# Mutating a Nanobody Against Fibroblast Growth Factor 1

The target was rat fibroblast growth factor 1: FNLPLGNYKKPKLLYCSNGGHFLRILPDGTVDGTRDRSDQHIQLQLSAESAGEVYIKGTETGQYLAMDTEGLLYGSQTPNEECLFLERLEENHYNTYTSKKHAEKNWFVGLKKNGSCKRGPRTHYGQKAILFLPLPVSSD

The starting nanobody, numbered sequentially rather than by an antibody scheme, was: QVQLQESGGGLVQPGGSLRLSCAASGFTFSNYAMSWVRQAPGEGREWVSGITGDGRKTDYADSVKGRFTIARDNVKNTLYLLMDSLKSDDTAVYYCAKIDGDYFDDDRDEFDSWGQGTQVTVSS

Predicted structure:
């Protein structure tokens, strides 16, 4: 199993404009958002499995973003089928990420205005909560 | 400035009907999903129904399905709730709520604007 060398050479922050939070994968596997740009758990390495299919890995802990059968986001220590997301470019450079395993359900990665995750069944195209802007970790 | 003004509440007998209206101004109404949310005495706010910005999709809480109909008029900038077969459990203040996006949400923490509410009282 080889991860393709992807279009993402450097770590990114995934900024959600709904509440102004960066997507975060905490050491205990909790996924949420924070407004603290200096947080160590918001640096994410995206890697392409194939065109439009990505893994999203926290660089600090090595955990992969995943979505379970109930639509809850979690951090996984190893890549598995729940760790693949379909990345789609939307207007104004924002991306959406949908679970590949649950593609027929259209479950998006999403953050509420308070920084907690939206569960997949509560996500819909047209919500601000599902829009993420990839940003460089530093401005140099 | 976003303004939402509910009207049409009142006292009604069980089994009766009411039509609530919500006049909207200060934003491009058709771009935003809308919801009705109610608050019974001593209770938290309960999502009742939602409608997408273009009006093509609607949904209802289980407690009101088949009895209530949400609708919108994007020319008149007005949201409606048609309530039939009213029960005493429907007694509440009904609020019109706006979400920042064109698809509705049943999580009240995601709404960015609320009306002042209109009282509906169902009693025999």
């Amino acid at each position: 199993f080889n991860l393709p060398l992807g279009n993402y050479k450097k770590p990114k922050l995934l900024y959600c404009s709904n509440g102004g939070h960066f997507l975060r994968i905490l050491p205990d596997g909790t996924v949420d958002g924070t407004r603290d740009r200096s947080d160590q758990h918001i640096q994410l390495q995206l890697s392409a499995e194939s065109a439009g299919e990505v893994y999203i890995k926290g660089t600090e802990t090595g955990q992969y973003l995943a979505m379970d059968t109930e639509g809850l986001l979690y951090g996984s220590q190893t890549p598995n089928e729940e760790c693949l997301f379909l990345e789609r470019l939307e207007e104004n450079h924002y991306n959406t990420y949908t679970s590949k395993k649950h593609a027929e359900k259209n479950w998006f990665v999403g953050l509420k205005k308070n920084g907690s995750c939206k569960r997949g069944p509560r996500t819909h195209y047209g919500q601000k909560a599902i829009l993420f802007l990839p940003l460089p970790v530093s401005s140099d | 400035q976003v303004q939402l003004q509910e009207s049409g509440g009142g006292l009604v007998q069980p089994g009766g009907s009411l039509r609530l209206s919500c006049a909207a101004s200060g934003f491009t109404f058709s771009n935003y999903a809308m919801s009705w949310v109610r608050q019974a005495p001593g209770e938290g706010r309960e999502w009742v129904s939602g409608i997408t910005g273009d009006g093509r999709k609607t949904d209802y809480a289980d407690s009101v399905k088949g009895r209530f109909t949400i609708a919108r008029d994007n020319v008149k900038n007005t949201l409606y709730l048609l309530m039939d077969s009213l029960k005493s459990d429907d007694t509440a203040v009904y609020y019109c709520a706006k979400i920042d996006g064109d698809y509705f949400d049943d999580d009240r923490d995601e709404f960015d604007s609320w009306g002042q509410g209109t009282q509906v009282t169902v009693s025999s």

All structures and binding effects described here were computed, and none should be read as an experimental finding.

## 1. Aspartate 107 to glutamate

With aspartate 107 mutated to glutamate, the binder was predicted to bind the target less well than the starting design. Asp107, in the binder's third complementarity-determining region (CDR3), formed a salt bridge with target Lys112, and Glu107 formed the same bridge. The contacts therefore did not explain the loss. Glutamate carries the same charge on a side chain one methylene longer, so the position may have suited the more compact residue. The starting sequence remained the working design.

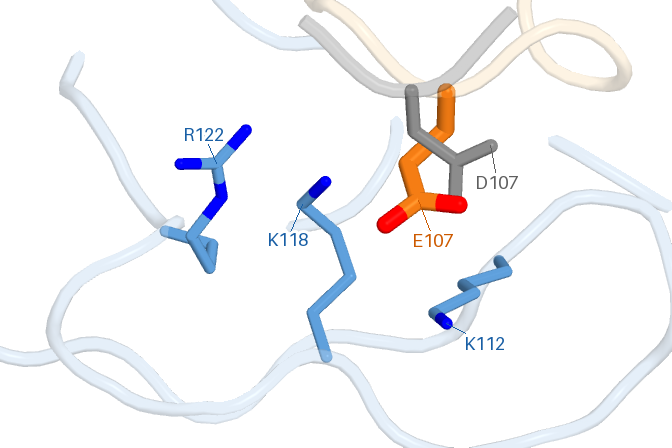
Aspartate 107 to glutamate, with the old side chain in gray, the new one in orange, and target Lys112, Lys118 and Arg122 in blue. The close-ups each come from a single predicted structure, whose polar contacts are dashed; some don't hold up in repeat predictions, and the text doesn't count them.

## 2. Lysine 57 to glutamine

With lysine 57 changed to glutamine, the variant appeared to match the working design in predicted binding. This CDR2 position made no stable contact with the target as either residue. Removing its positive charge presumably mattered little because no interaction depended on it. The mutation was not kept.

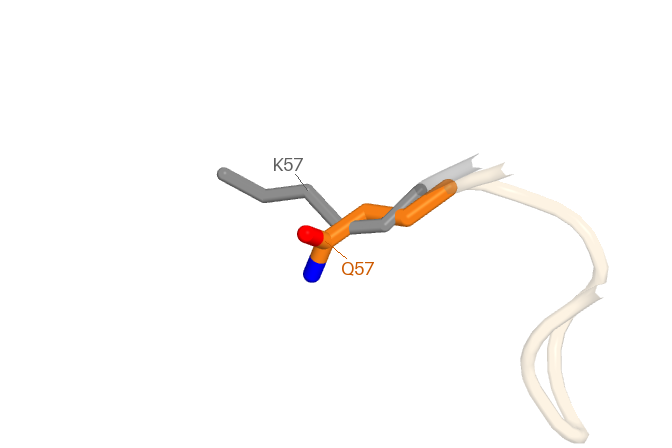
Lysine 57 to glutamine, with no target residue near enough to be drawn.

## 3. Tyrosine 103 to phenylalanine

Compared with the working design, the variant carrying tyrosine 103 to phenylalanine showed a large loss of predicted affinity. Tyr103, in CDR3, had rested against target His124 and Gly126. With Phe103, the binder could no longer be placed reliably on the target.

Phenylalanine keeps the aromatic ring and lacks only the hydroxyl. This suggested that a polar tip mattered here, although no hydrogen bond from that hydroxyl had been identified. Tyr103 was retained.

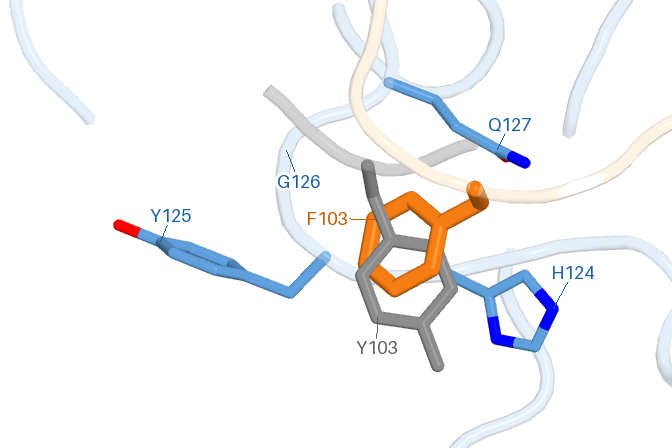
Tyrosine 103 to phenylalanine, beside target His124, Tyr125, Gly126 and Gln127.

## 4. Glutamate 110 to leucine

With glutamate 110 mutated to leucine, the binder was expected to bind about as well as the working design. Glu110, in CDR3, had hydrogen-bonded to target Asn18 and to the backbone of target Lys113, while lying against Lys112 and Lys113. Leu110 kept only the packing against Lys113.

The binder also shifted. Its Asp100 and Asp107 lost their salt bridges to target Lys128 and Lys112, respectively, and its Asp102 lost a backbone-to-backbone hydrogen bond with target Gly126. Leucine can pack against the hydrocarbon part of a lysine, but the contacts did not reveal why these losses cost so little. The working design was unchanged.

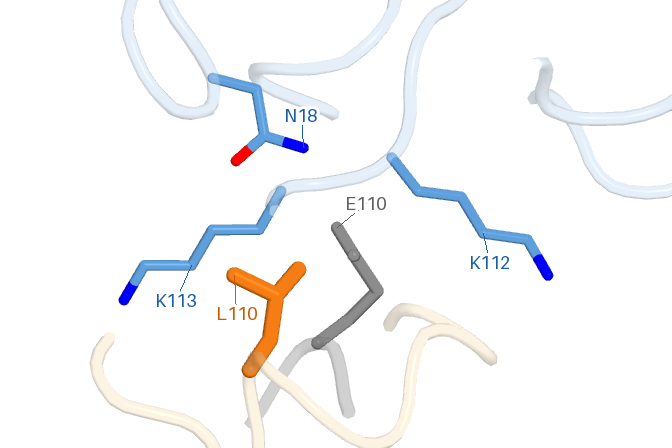
Glutamate 110 to leucine, with target Asn18, Lys112 and Lys113.

## 5. Tyrosine 103 to threonine

With tyrosine 103 changed to threonine, the variant fell far short of the working design in predicted binding. Where Tyr103 had packed against target His124 and Gly126, the threonine variant gave no trustworthy arrangement of the complex. Threonine has a hydroxyl, but holds it close to the backbone on a short, branched side chain. Together with the phenylalanine result, this suggested that the position needed reach as well as polarity. Tyr103 again stayed.

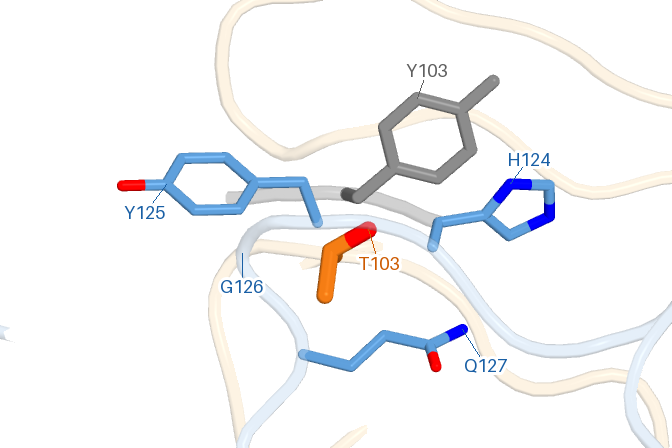
Tyrosine 103 to threonine, alongside the target segment from His124 to Gln127.

## 6. Mutations at positions 57, 99, 108 and 110

This variant combined lysine 57 to glutamine, isoleucine 99 to threonine, arginine 108 to leucine and glutamate 110 to glutamine, and showed a gain in predicted affinity over the working design. Position 57 in CDR2 and positions 99 and 108 in CDR3 had no lasting target contact before or after. Gln110 kept the hydrogen bond to target Asn18 but gave up the contacts with Lys112 and Lys113.

The binder settled differently. Its Trp47 now packed against target Arg122, its Asp59 formed a salt bridge with that arginine, and its Asp106 gained one with target Lys118. The backbone bond from Asp102 to target Gly126 and the bridge from Asp107 to target Lys112 were lost.

Removing positive side chains may have helped near so basic a surface, but no single mutation could be credited. All four were carried into the new working design.

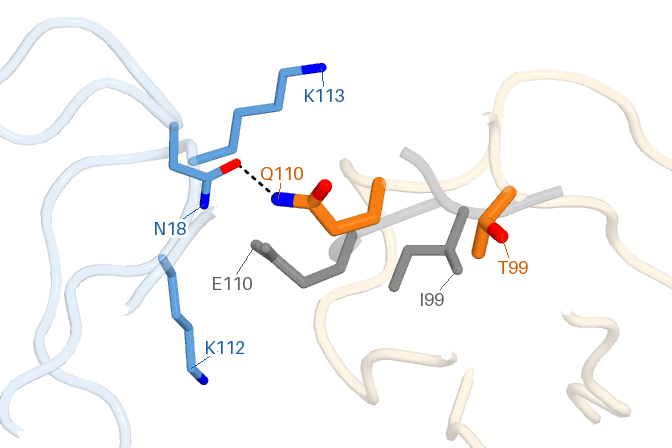
Glutamate 110 to glutamine and isoleucine 99 to threonine, with target Asn18, Lys112 and Lys113.

## 7. Glutamine 110 to glutamate

With glutamine 110 returned to glutamate, the binder was predicted to bind about the same as the working design. Glu110 kept the hydrogen bond to target Asn18, and regained packing against Lys112 and the bond to the Lys113 backbone. As the binder shifted, its Asp100 formed a salt bridge with target Lys113 and packed against Lys128, and its Asp102 recovered the backbone bond to target Gly126. In exchange, binder Trp47 and Asp59 left target Arg122, and binder Asp106 lost its bridge to target Lys118.

These changes seemed to balance, implying that Gln110 alone had not produced the preceding gain. The working design kept Gln110.

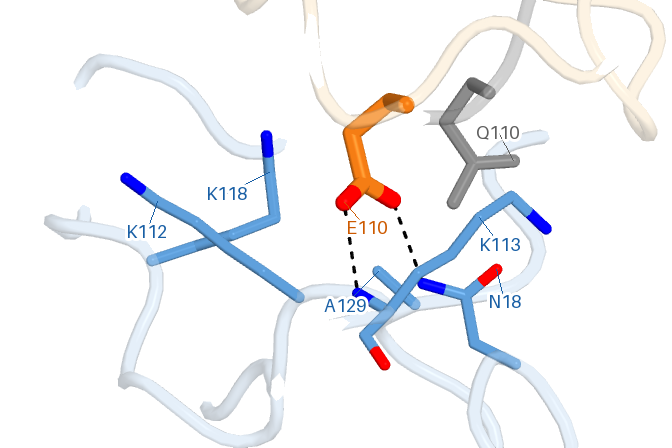
Glutamine 110 to glutamate, among target Asn18, Lys112, Lys113, Lys118 and Ala129.

## 8. Aspartate 102 to asparagine

With aspartate 102 changed to asparagine, the variant appeared to outbind the working design slightly in the predictions. Neither residue at this CDR3 position held a steady contact with the target. Asparagine preserves the approximate shape of aspartate while removing its charge, but the contacts offered no explanation for the small gain. Asn102 joined the working design.

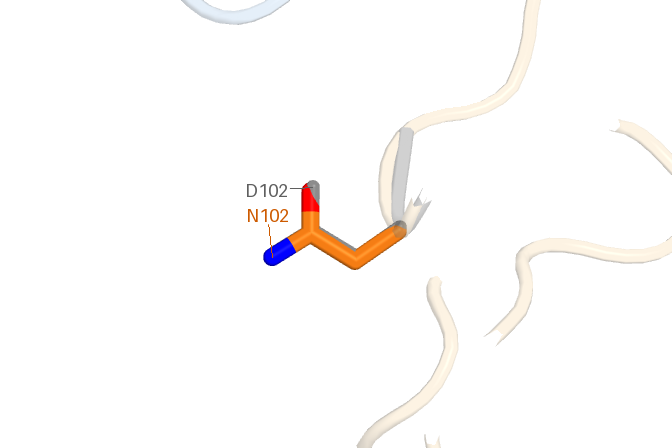
Aspartate 102 to asparagine, with no target residue within drawing range.

## 9. Aspartate 109 to tyrosine

Relative to the working design, the variant carrying aspartate 109 to tyrosine showed a large drop in computed affinity. Asp109, in CDR3, had lain against target Lys113, whereas the variant had no dependable placement. A carboxylate near a lysine can be favorable even without a salt bridge, so lost charge, added bulk or both could have been responsible. Asp109 was kept.

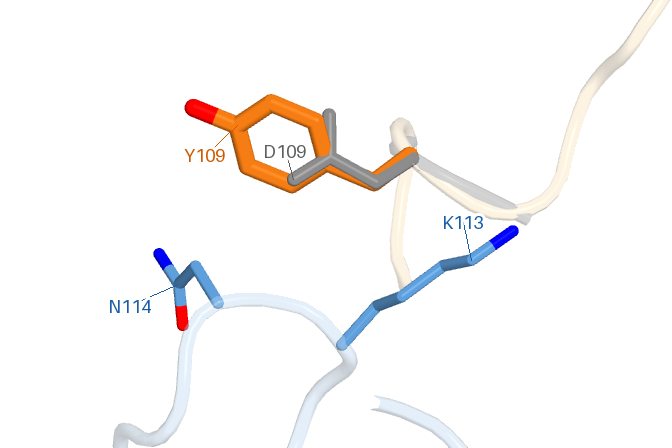
Aspartate 109 to tyrosine, near target Lys113 and Asn114.

## 10. Aspartate 105 to glutamine

With aspartate 105 mutated to glutamine, the binder was predicted to bind far worse than the working design. Asp105, in CDR3, had formed a salt bridge with target Lys118, and with Gln105 the complex could not be modelled with confidence. A neutral amide cannot replace an ion pair, which was the likely cause, although glutamine's extra length may also have contributed. The mutation was discarded.

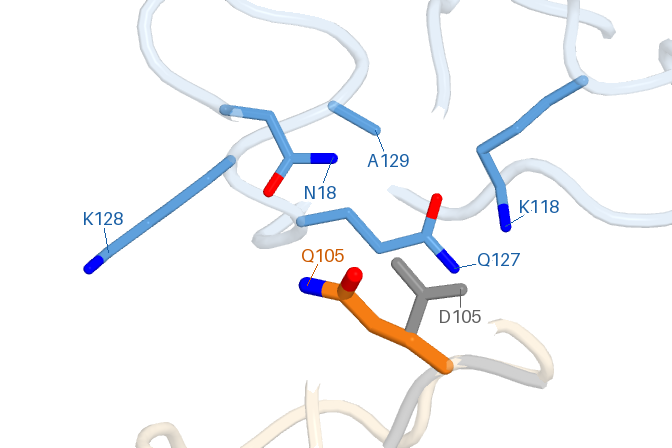
Aspartate 105 to glutamine, with target Asn18, Lys118, Gln127, Lys128 and Ala129.

## 11. Tyrosine 103 to glutamine

With tyrosine 103 changed to glutamine, the variant was predicted to outbind the working design. Gln103 preserved the packing against target His124 and Gly126, extended it to Gln127, and hydrogen-bonded to the backbone of target Tyr125. Target His124 also gained a hydrogen bond from binder Gln57 and packing from binder Phe104.

Like tyrosine, glutamine holds a polar group well away from the backbone, which neither phenylalanine nor threonine does. Its flexibility may have let that group reach the target's main chain. This reading fitted all the residues tried here, though the earlier ones were tested in a different background. Gln103 entered the working design.

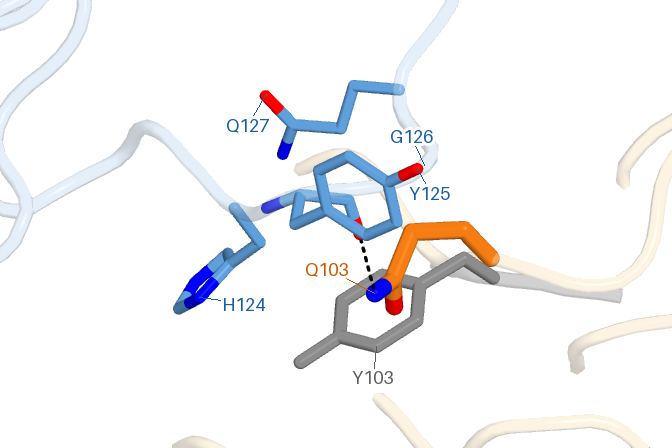
Tyrosine 103 to glutamine, next to target His124, Tyr125, Gly126 and Gln127.

## 12. Mutations at positions 102, 104, 105 and 110

This variant combined asparagine 102 to leucine, phenylalanine 104 to leucine, aspartate 105 to serine and glutamine 110 to leucine, and showed a large loss of predicted affinity against the working design. Among these CDR3 residues, only Asn102 had lacked a stable contact. Phe104 had packed against target His124 and used its backbone to hydrogen-bond to Gln127. Asp105 had paired with target Lys118 and touched Gln127, while Gln110 had bonded to target Asn18 and rested on Lys113.

No reliable complex emerged for the variant. Losing the Asp105 charge was a plausible cause, given variant 10, but the effects could not be separated. None of the mutations was kept.

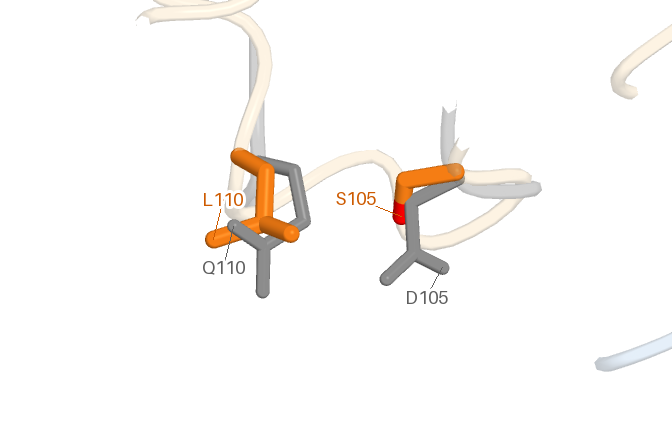
Aspartate 105 to serine and glutamine 110 to leucine, with the old binder overlaid on the new pose and no target residue close enough to draw.

## 13. Glutamine 110 to histidine

With glutamine 110 mutated to histidine, the binder was expected to bind less well than the working design. His110 kept both the hydrogen bond to target Asn18 and the packing against Lys113. Elsewhere, binder Gln57 gained packing against target His124, and binder Asp62 gained a salt bridge with target Arg119. However, Gln103 lost its packing against target His124, and Asp106 lost its bridge to target Arg122. Accommodating the rigid ring may have disturbed these other CDR3 contacts. Gln110 stayed.

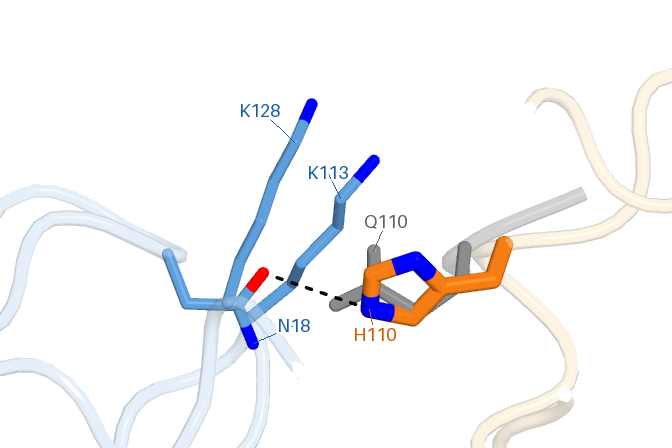
Glutamine 110 to histidine, with target Asn18, Lys113 and Lys128.

## 14. Aspartate 107 to tyrosine

With aspartate 107 changed to tyrosine, the variant greatly underperformed the working design in predicted binding. By this stage Asp107 packed against target Lys112 and hydrogen-bonded to the backbone of Lys113. With Tyr107, the binder's position became too uncertain to assign contacts. Since even glutamate had been unfavorable, the site probably suited a short side chain, and tyrosine removed the charge as well. Asp107 was retained.

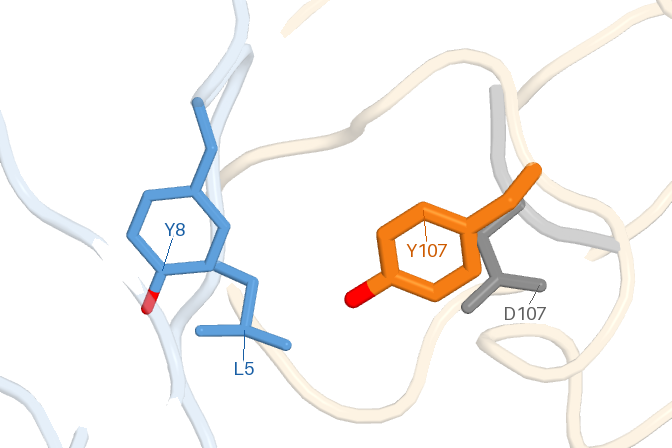
Aspartate 107 to tyrosine, with the old binder overlaid on the new pose and target Leu5 and Tyr8 drawn.

## The final design and what the target favored

The best design overall was variant 11: QVQLQESGGGLVQPGGSLRLSCAASGFTFSNYAMSWVRQAPGEGREWVSGITGDGRQTDYADSVKGRFTIARDNVKNTLYLLMDSLKSDDTAVYYCAKTDGNQFDDDLDQFDSWGQGTQVTVSS

It differed from the start by Gln57, Thr99, Asn102, Gln103, Leu108 and Gln110. It was predicted to bind far better than the starting nanobody, with moderate confidence in the modelled interface.

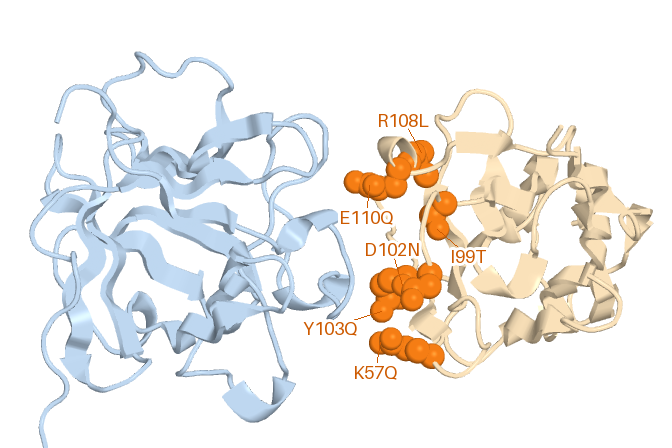
The whole final complex, with the target in pale blue, the binder in pale orange and the side chains that differ from the start as orange spheres.

The predictions favored short, acidic CDR3 side chains against the target's basic patch. Binder Asp105 paired with target Lys118, and Asp106 with Lys118 and Arg122. Binder Asp107 lay against target Lys112 and bonded to the Lys113 backbone, while binder Asp109 packed against Lys113.

Along the target segment from His124 to Gln127, they favored a long side chain with a polar tip at binder position 103, glutamine being the best tried. Binder Phe104, Gln57 and Asp59 added contacts around target His124. Binder position 110, facing target Asn18 and Lys113, was more tolerant: glutamine and glutamate performed alike, and leucine matched glutamate in the starting background.

The predictions argued against phenylalanine or threonine at 103, a neutral replacement for Asp105, larger side chains at 107, tyrosine at 109 and histidine at 110.